# Designing a minibinder against Rus Holliday junction resolvase

The target is Rus Holliday junction resolvase from an uncultured Caudovirales phage.

Target sequence: MFELFVAGDPRPQGSKKAFNRGAHIVLVEANKDLPAWREHMKKMFELKMMEFDNRFDVAVSVSLTFWLKRPKTVTRQYATQTYDIDKLTRACLDSLTQGGVIKDDSYVVDLTVRKNYNDLHESGVLVTLVPFDNSFITQGVAPIDRKRRGLV

Starting binder sequence: MLRPLSEEDRAFLKRKLREFQREHPEYAEVIDRILRAVDEAEDLLELFHRISVIVYEFRERGGDPEGLYEFQFSLRDEVVRFYREQERQ

Predicted complex (target, then binder):
């Protein structure tokens, strides 16, 4: 099981800004802090992978929990205006690939993501990654009807 | 599980940190905090977690962290190479 909390200030990927430079248009990421966040995640993932013999070269389940800084004037419970969850996810999955954790984002067959304000937690992202276990389906039994079935 | 930081690892880190501090007095207080983290952290994961928090807090106080980002990313690569060389010996 790969599990790592990466402290920092999560930034979104995929928002572009256009510049005119001579005979062509150059597209850049709109959030200027994204490159540092991407590189930080990549390097922390590289360090964590020193605990493993090989990258995860199989189908995987990935869980991401983002803790985002609450703006000073915001009092609502849920992080409904701070960065789109899919764009935060894109930055993290790309960093998992570039950091040598997984071969390619296509290996992620199960993905769970949540974002929260960081009121009682350090700002950053918790990443949990495990090989995808599909053995209960190949046995012809619904997931809730095996010995892994808890009361709930 | 990463091995604990050796005395050689800590000496390498401190040498790089002090060199950077001499060249960049604007970061002197931040580097002092990082030097304490080098003494206290048990392994590279804990160390670079602590460094990232120190740099984040500097930014939150209004500091310009761009030079610190570049330095810490380079330091991470250098110490990993040094760390791995110590493992082979």
């Amino acid at each position: 099981m790969f599990e790592l909390f990466v402290a920092g200030d999560p930034r979104p990927q995929g928002s572009k800004k256009a510049f005119n430079r001579g005979a062509h248009i150059v597209l850049v990421e709109a959030n200027k802090d994204l490159p540092a966040w991407r590189e930080h995640m990549k390097k922390m993932f590289e360090l964590k992978m020193m605990e493993f013999d090989n990258r995860f070269d199989v189908a995987v389940s990935v869980s991401l929990t983002f803790w985002l800084k609450r703006p000073k004037t915001v009092t609502r419970q849920y992080a409904t205006q701070t960065y789109d969850i899919d764009k935060l996810t894109r930055a993290c999955l790309d960093s998992l690939t570039q950091g040598g954790v997984i071969k390619d984002d296509s290996y992620v067959v199960d993905l769970t993501v949540r974002k929260n304000y960081n009121d009682l937690h350090e700002s950053g992202v918790l990443v949990t990654l495990v090989p995808f276990d599909n053995s209960f389906i190949t046995q012809g039994v619904a997931p809730i009807d095996r010995k892994r079935r808890g009361l709930v | 599980m990463l091995r604990p930081l050796s005395e050689e690892d800590r000496a390498f880190l401190k040498r790089k940190l002090r060199e950077f501090q001499r060249e960049h007095p604007e970061y002197a207080e931040v580097i002092d905090r990082i030097l304490r983290a080098v003494d206290e952290a048990e392994d590279l994961l804990e160390l670079f977690h602590r460094i990232s928090v120190i740099v984040y807090e500097f930014r939150e106080r209004g500091g310009d962290p761009e030079g610190l980002y570049e330095f810490q990313f380079s330091l991470r690569d250098e110490v990993v190479r040094f760390y791995r060389e110590q493992e082979r010996q």

Nothing here rests on measurement; every structure and every effect on binding is a computed prediction.

## Helix 4 and the target's helical face

With F73W and Y83I in place, the binder is predicted to bind the target more loosely. Both positions lie in its helix 4. Phe73 rests against the target's Ala36, Glu39, His40 and Lys43, and the bulkier tryptophan keeps these partners except His40. Tyr83 lies against the target's Met50, a contact that the shorter isoleucine does not sustain. Either loss could be responsible, and the starting sequence remains the working design.

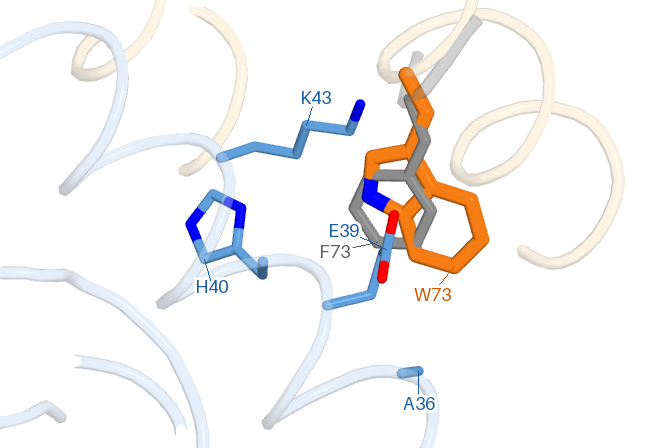
The F73W substitution beside target Ala36, Glu39, His40 and Lys43, with the old side chain in gray, the new one in orange and the target's residues in blue. Here and below, any dashes link polar atoms that lie close in one sampled model; the discussion ignores those that don't recur across predictions.

Under Y83R and R84K, predicted binding is impaired. Arg83 gives up the tyrosine's contact with the target's Met50, and Lys84 loses the faint touch that Arg84 had there. The binder's Tyr56 gains a hydrogen bond and packing with the target's Lys69, apparently without compensating. Aromatic rings pair well with methionine, so losing the ring is a plausible cause, though it is not tested alone. Neither substitution is kept.

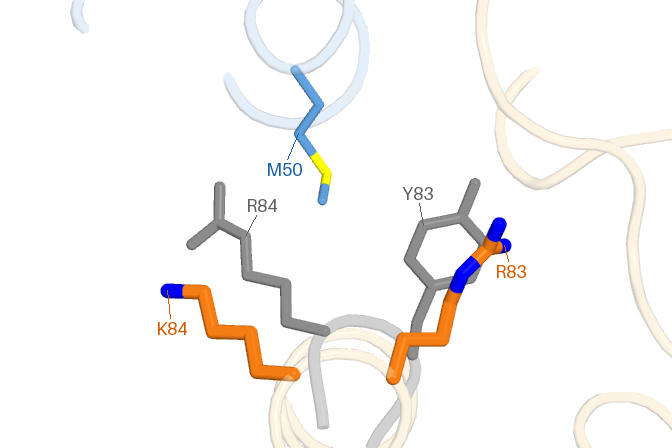
Y83R and R84K, shown with target Met50.

The Q72E variant keeps about the same predicted affinity. The binder's Gln72 has no lasting partner on the target, and glutamate only grazes the target's His40. Elsewhere, binder Ser52 gains a hydrogen bond to His40 and Tyr56 meets target Ser123, while Phe73 slips off target Ala36. Position 72 seems peripheral enough to tolerate a charge, but the working design retains glutamine.

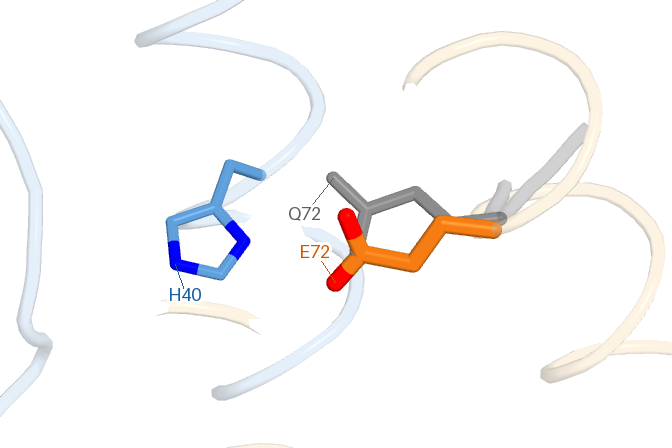
Q72E, shown with target His40.

## Across helices 3 and 4

Once L45E and E60Q are introduced, the binder is expected to bind far more loosely. In helix 3 of the working design, Leu45 nestles against the target's Leu47 and Lys48, while Glu60 forms a salt bridge with target Lys69, close to the like-charged Asp9. The variant has no reliable placement on the target, so its contacts cannot be read. Putting a carboxylate beside a leucine and neutralizing a salt bridge could both be costly. The pair is dropped.

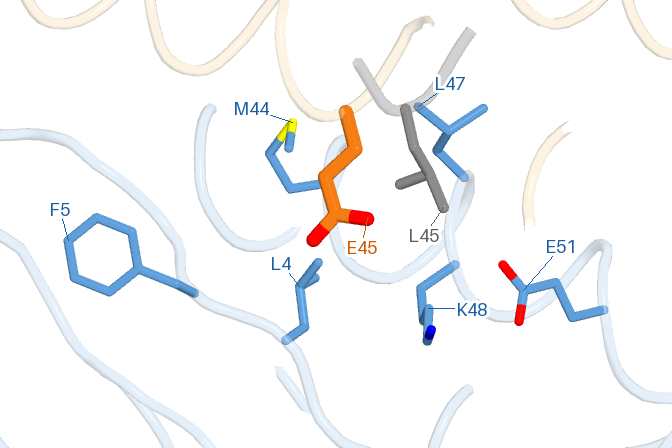
L45E, shown with target Leu4, Phe5, Met44, Leu47, Lys48 and Glu51.

Computed binding under E70L is severely impaired. Neither glutamate nor leucine at this helix 4 position holds a contact with the target. The visible change is at binder Arg76, which loses its hydrogen bonds to the side chain and backbone of target His40 and instead forms a salt bridge with Glu46, near the positive Lys43. The effect appears indirect, and the contacts do not clearly account for its size. Glu70 stays.

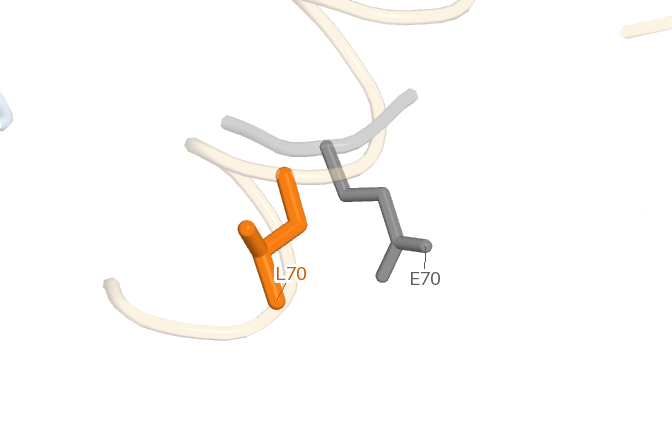
E70L, with no target residue near enough to be drawn.

The variant carrying V53I and Y83V loses a great deal of predicted affinity. Binder Val53, in helix 3, only brushes the target's Ala7 and Glu122, and Tyr83 covers Met50. No dependable complex emerges after the change. Isoleucine might crowd position 53, and valine is probably too short to replace the tyrosine, but their effects cannot be separated. Both are discarded.

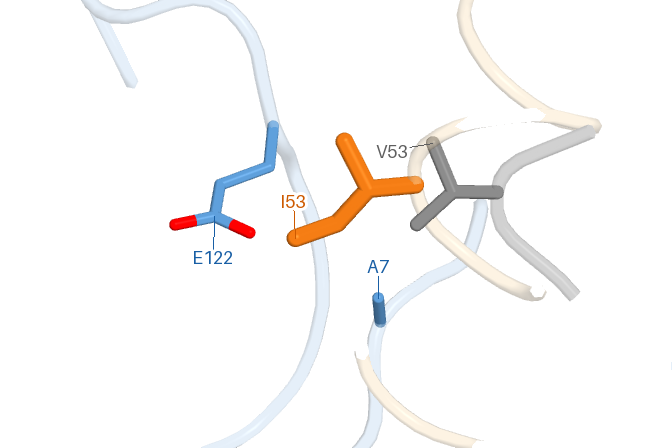
V53I, shown with target Ala7 and Glu122.

With V53T alone, the binder is modelled as binding much more loosely. Threonine turns the valine's light contact into a hydrogen bond with the target's Glu122, and binder Ser52 gains one to His40, while Tyr56 loses its packing against target Gly8. A new hydrogen bond need not be a net gain, because both partners must give up water to form it. Since threonine is nearly valine's shape, polarity may be the problem, although the contacts explain so large a drop poorly. Val53 is retained.

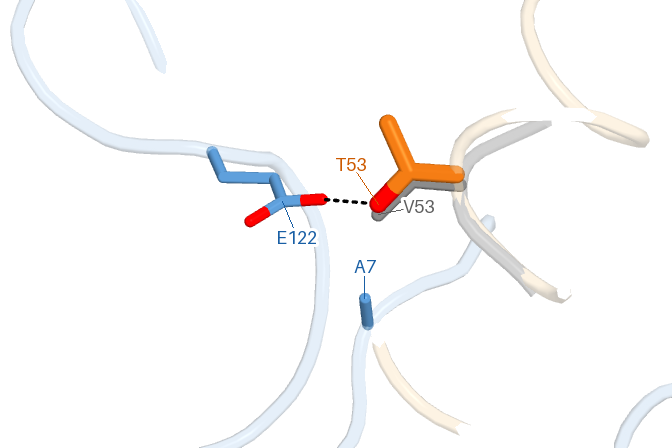
V53T, shown with target Ala7 and Glu122.

Under L45Y and R76E, predicted binding is greatly impaired. Before the change, binder Leu45 sits against the target's Leu47 and Lys48, and Arg76 hydrogen-bonds to His40 while lying along Lys43, Met44 and Leu47. Afterward, the binder's position is too uncertain to interpret. Tyrosine may be too large for the leucine's space, and glutamate has neither arginine's reach nor its hydrogen-bond donors. The working design is unchanged.

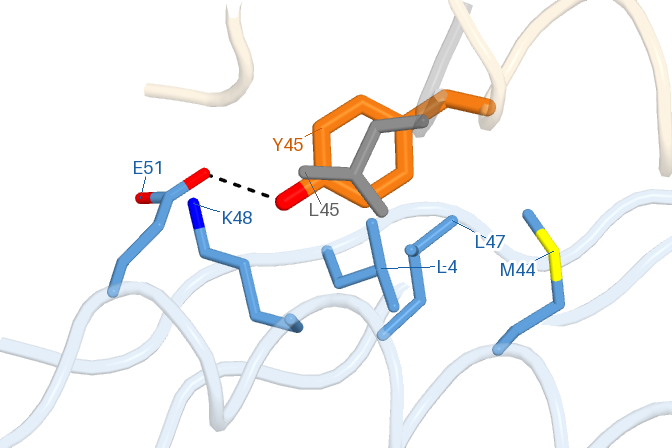
L45Y, shown with target Leu4, Met44, Leu47, Lys48 and Glu51.

The variant combining E60Q and F73L suffers a large loss of computed affinity, and no trustworthy arrangement of the two proteins is found. Glutamine removes the charge that pairs with the target's Lys69, while leucine replaces the ring that spans target Ala36, Glu39, His40 and Lys43. E60Q has now appeared in two very poor variants, which casts suspicion on it, but each time it has had company. Neither substitution is carried forward.

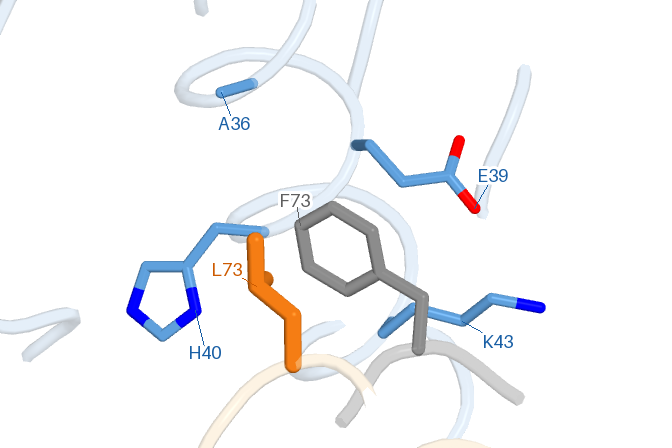
F73L, shown with target Ala36, Glu39, His40 and Lys43.

Once F48S is made, the binder is predicted to hold the target far more loosely. Phe48, in helix 3, presses against the target's Leu47, as do the binder's Leu44 and Leu45. With serine, no credible binding mode remains. This substitution stands alone, so the loss belongs to position 48. A small polar side chain probably leaves a hole in the hydrophobic cluster, and it may also weaken the binder's own fold. Phe48 stays.

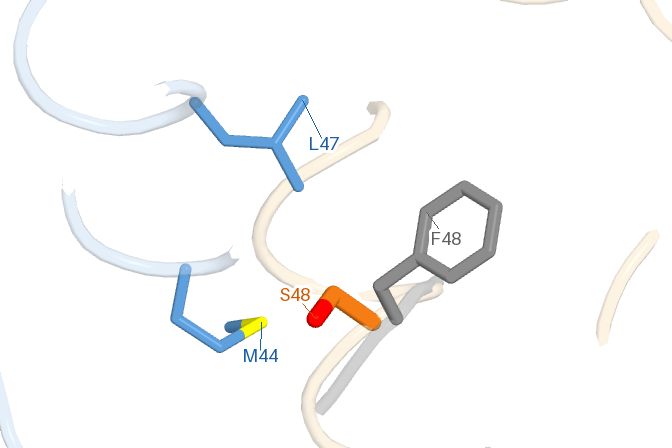
F48S with target Met44 and Leu47, the variant laid onto the earlier design's pose.

## The amino terminus and the interface rim

Binding under L2Y and D77M is predicted to be sharply impaired. Leu2, in the binder's opening loop, leans on the target's Met50 and Glu51. Asp77, in helix 4, forms a salt bridge with target Lys43, though it also lies near the negative Glu46. The variant cannot be placed with any certainty. The larger ring, the missing charge or both could be at fault, and the pair is set aside.

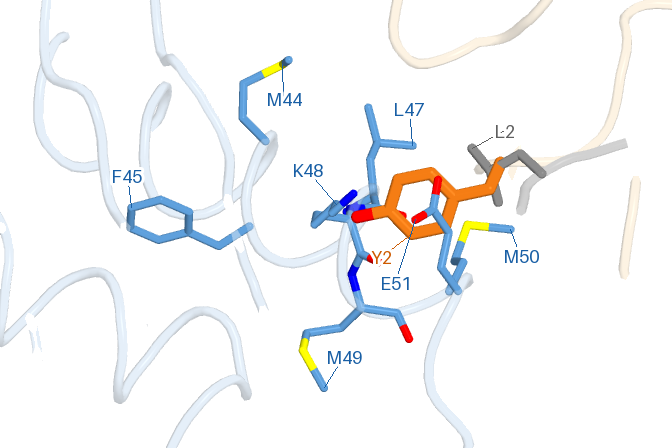
L2Y with target Met44, Phe45, Leu47, Lys48, Met49, Met50 and Glu51, the variant laid onto the earlier design's pose.

The variant with M1G and F58H gains predicted affinity. Binder residue 1 just skims the target's Glu51 as either methionine or glycine, and residue 58, in helix 3, has no persistent target contact as either phenylalanine or histidine. Phe73 even loses its contact with target Ala36. The contacts therefore do not explain the gain, and neither substitution can be credited alone. Both enter the working design.

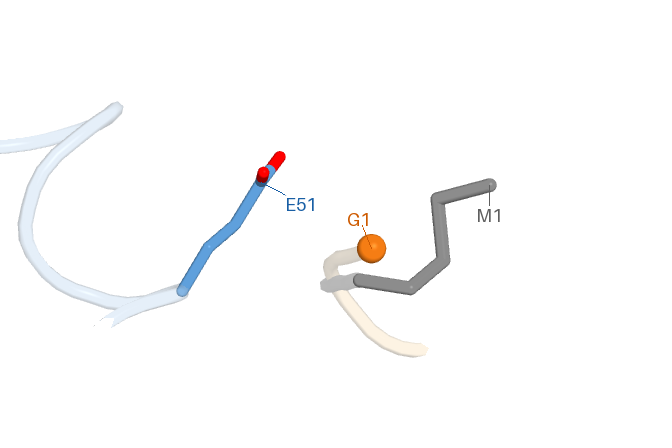
M1G, shown with target Glu51.

With R59K in place, the binder is expected to bind about as tightly as before. Arg59, in helix 3, forms salt bridges with the target's Asp9 and Asp33, close to the like-charged Arg11. Lysine remains near Arg11 and keeps the Asp33 bridge, but loses the one to Asp9. This suggests that the Asp9 bridge is dispensable while a positive charge still meets Asp33. The working design keeps arginine.

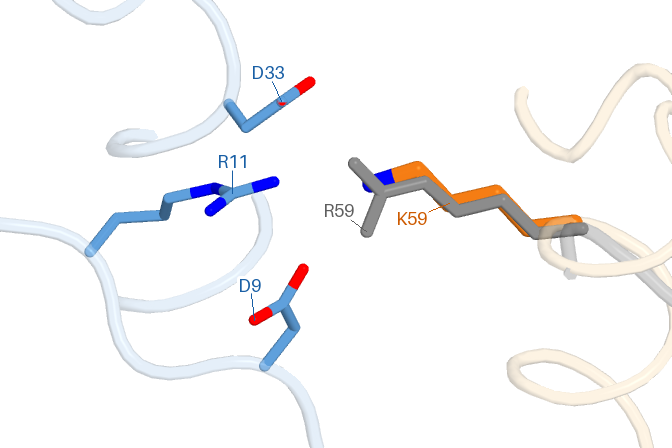
R59K, shown with target Asp9, Arg11 and Asp33.

Under G1M and R76W, modelled binding is impaired. The restored methionine, like glycine, scarcely reaches the target's Glu51. In the current working design, Arg76 lies against target Lys43 and Leu47; tryptophan keeps both, adds Met44 and removes the like-charge pairing with Lys43. That looks attractive, yet binder Phe73 loses its own contact with Lys43, even as Ser52 gains a hydrogen bond to target His40. The bulky ring may disturb its neighbors, or undoing M1G may carry a cost. Neither change is kept.

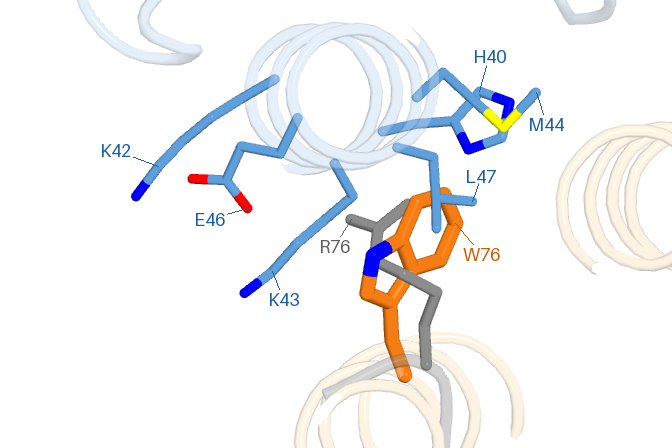
R76W, shown with target His40, Lys42, Lys43, Met44, Glu46 and Leu47.

The Y69F variant gains computed affinity. Both rings at this helix 4 position rest on the target's Ala36, so the substitution simply removes a hydroxyl that makes no hydrogen bond to the target. Alanine's methyl group plausibly suits the less polar ring. Binder Glu60 also no longer sits close to target Asp9, which may relieve some repulsion. Phe69 joins Gly1 and His58 in the working design.

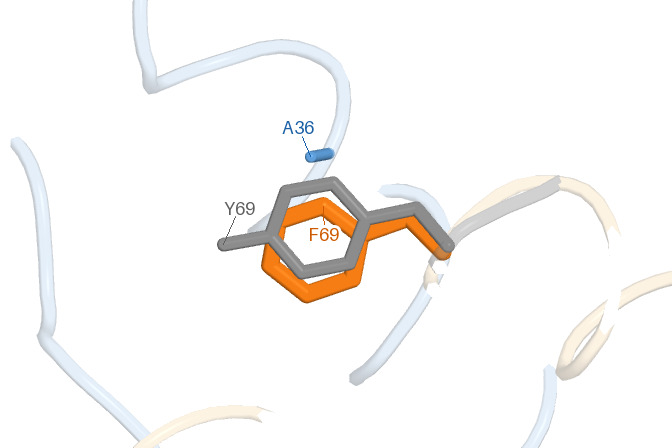
Y69F, shown with target Ala36.

## Contacts along the target helix

Once L45T is introduced, the binder is predicted to bind more loosely. Leu45 fits against the target's Leu47 and Lys48, whereas threonine makes only glancing contact with Leu4, Met44, Leu47 and Glu51. Binder Arg76 also leaves target Met44 and comes near the like-charged Lys43. Threonine is probably too short and polar to fill the space. Taken with the glutamate and tyrosine variants, which carried other changes too, this points to a preference for a medium-sized aliphatic side chain. Leu45 stays.

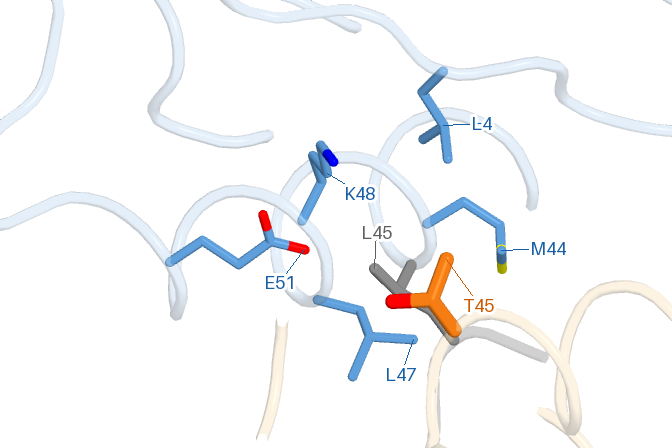
L45T, shown with target Leu4, Met44, Leu47, Lys48 and Glu51.

Predicted binding under G1R is preserved. Arginine could in principle pair with the target's Glu51, but like glycine it makes only marginal contact, and no salt bridge forms. A chain end is often mobile, which may make such a pair hard to hold. The working design retains Gly1.

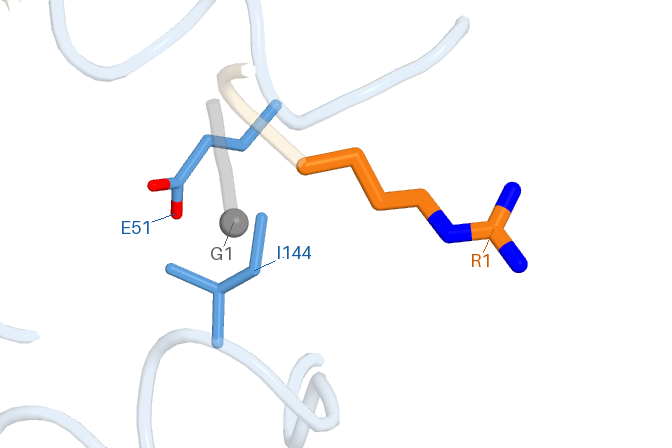
G1R with target Glu51 and Ile144, the old binder laid onto the new pose.

The F73L variant, this time with no accompanying substitution, loses predicted affinity. Binder Phe73 spans the target's Ala36, Glu39, His40 and Lys43, while leucine reaches only Glu39 and Lys43. The tryptophan tried earlier also lost His40, so phenylalanine's size and flat shape seem best matched to this surface. The working design keeps Phe73.

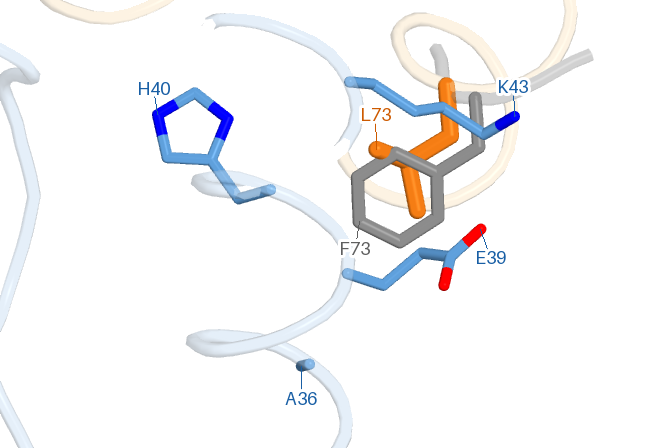
F73L, shown with target Ala36, Glu39, His40 and Lys43.

## What the target wants from a binder

The best design carries M1G, F58H and Y69F. It is predicted to bind more tightly than the starting sequence, with a well-defined modelled interface.

Best binder sequence: GLRPLSEEDRAFLKRKLREFQREHPEYAEVIDRILRAVDEAEDLLELFHRISVIVYEHRERGGDPEGLFEFQFSLRDEVVRFYREQERQ

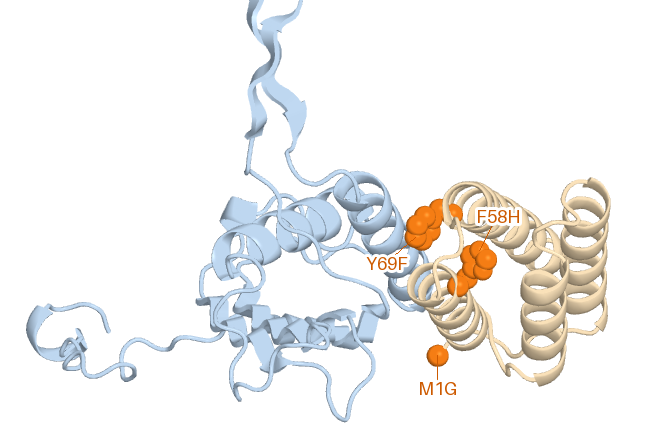
The whole final complex, with the target in pale blue, the binder in pale orange and the side chains that differ from the start as orange spheres.

The predictions favor close hydrophobic coverage of the target's helical face. Around target Met44 and Leu47, that means leucine at binder position 45 and a large nonpolar side chain at 48, supported by Leu44. Toward target Ala36 and His40, they favor phenylalanine at 73 and, over tyrosine, at 69. Target Met50 is covered by binder Leu2, Val80 and Tyr83. Every variant replacing Tyr83 fares worse, though none tests it alone.

Polar contacts border this surface. Binder position 59 accepts arginine or lysine opposite target Asp33. Glu60 pairs with target Lys69, Asp77 pairs with Lys43, and Arg76 lies along Lys43 and Met44; all three are worth keeping, although the evidence comes from paired substitutions. Binder His49 and Ser52 hydrogen-bond to target Glu122 and His40, and Tyr56 rests on Gly8 and Asp9, but none of these is varied.

The predictions argue against small polar residues at binder positions 45 and 48, threonine at 53 despite its hydrogen bond, and leucine at 73. Position 1 tolerates arginine and position 72 glutamate, but distance from the target does not guarantee such freedom: leucine at 70 carries a large predicted cost without any steady contact of its own.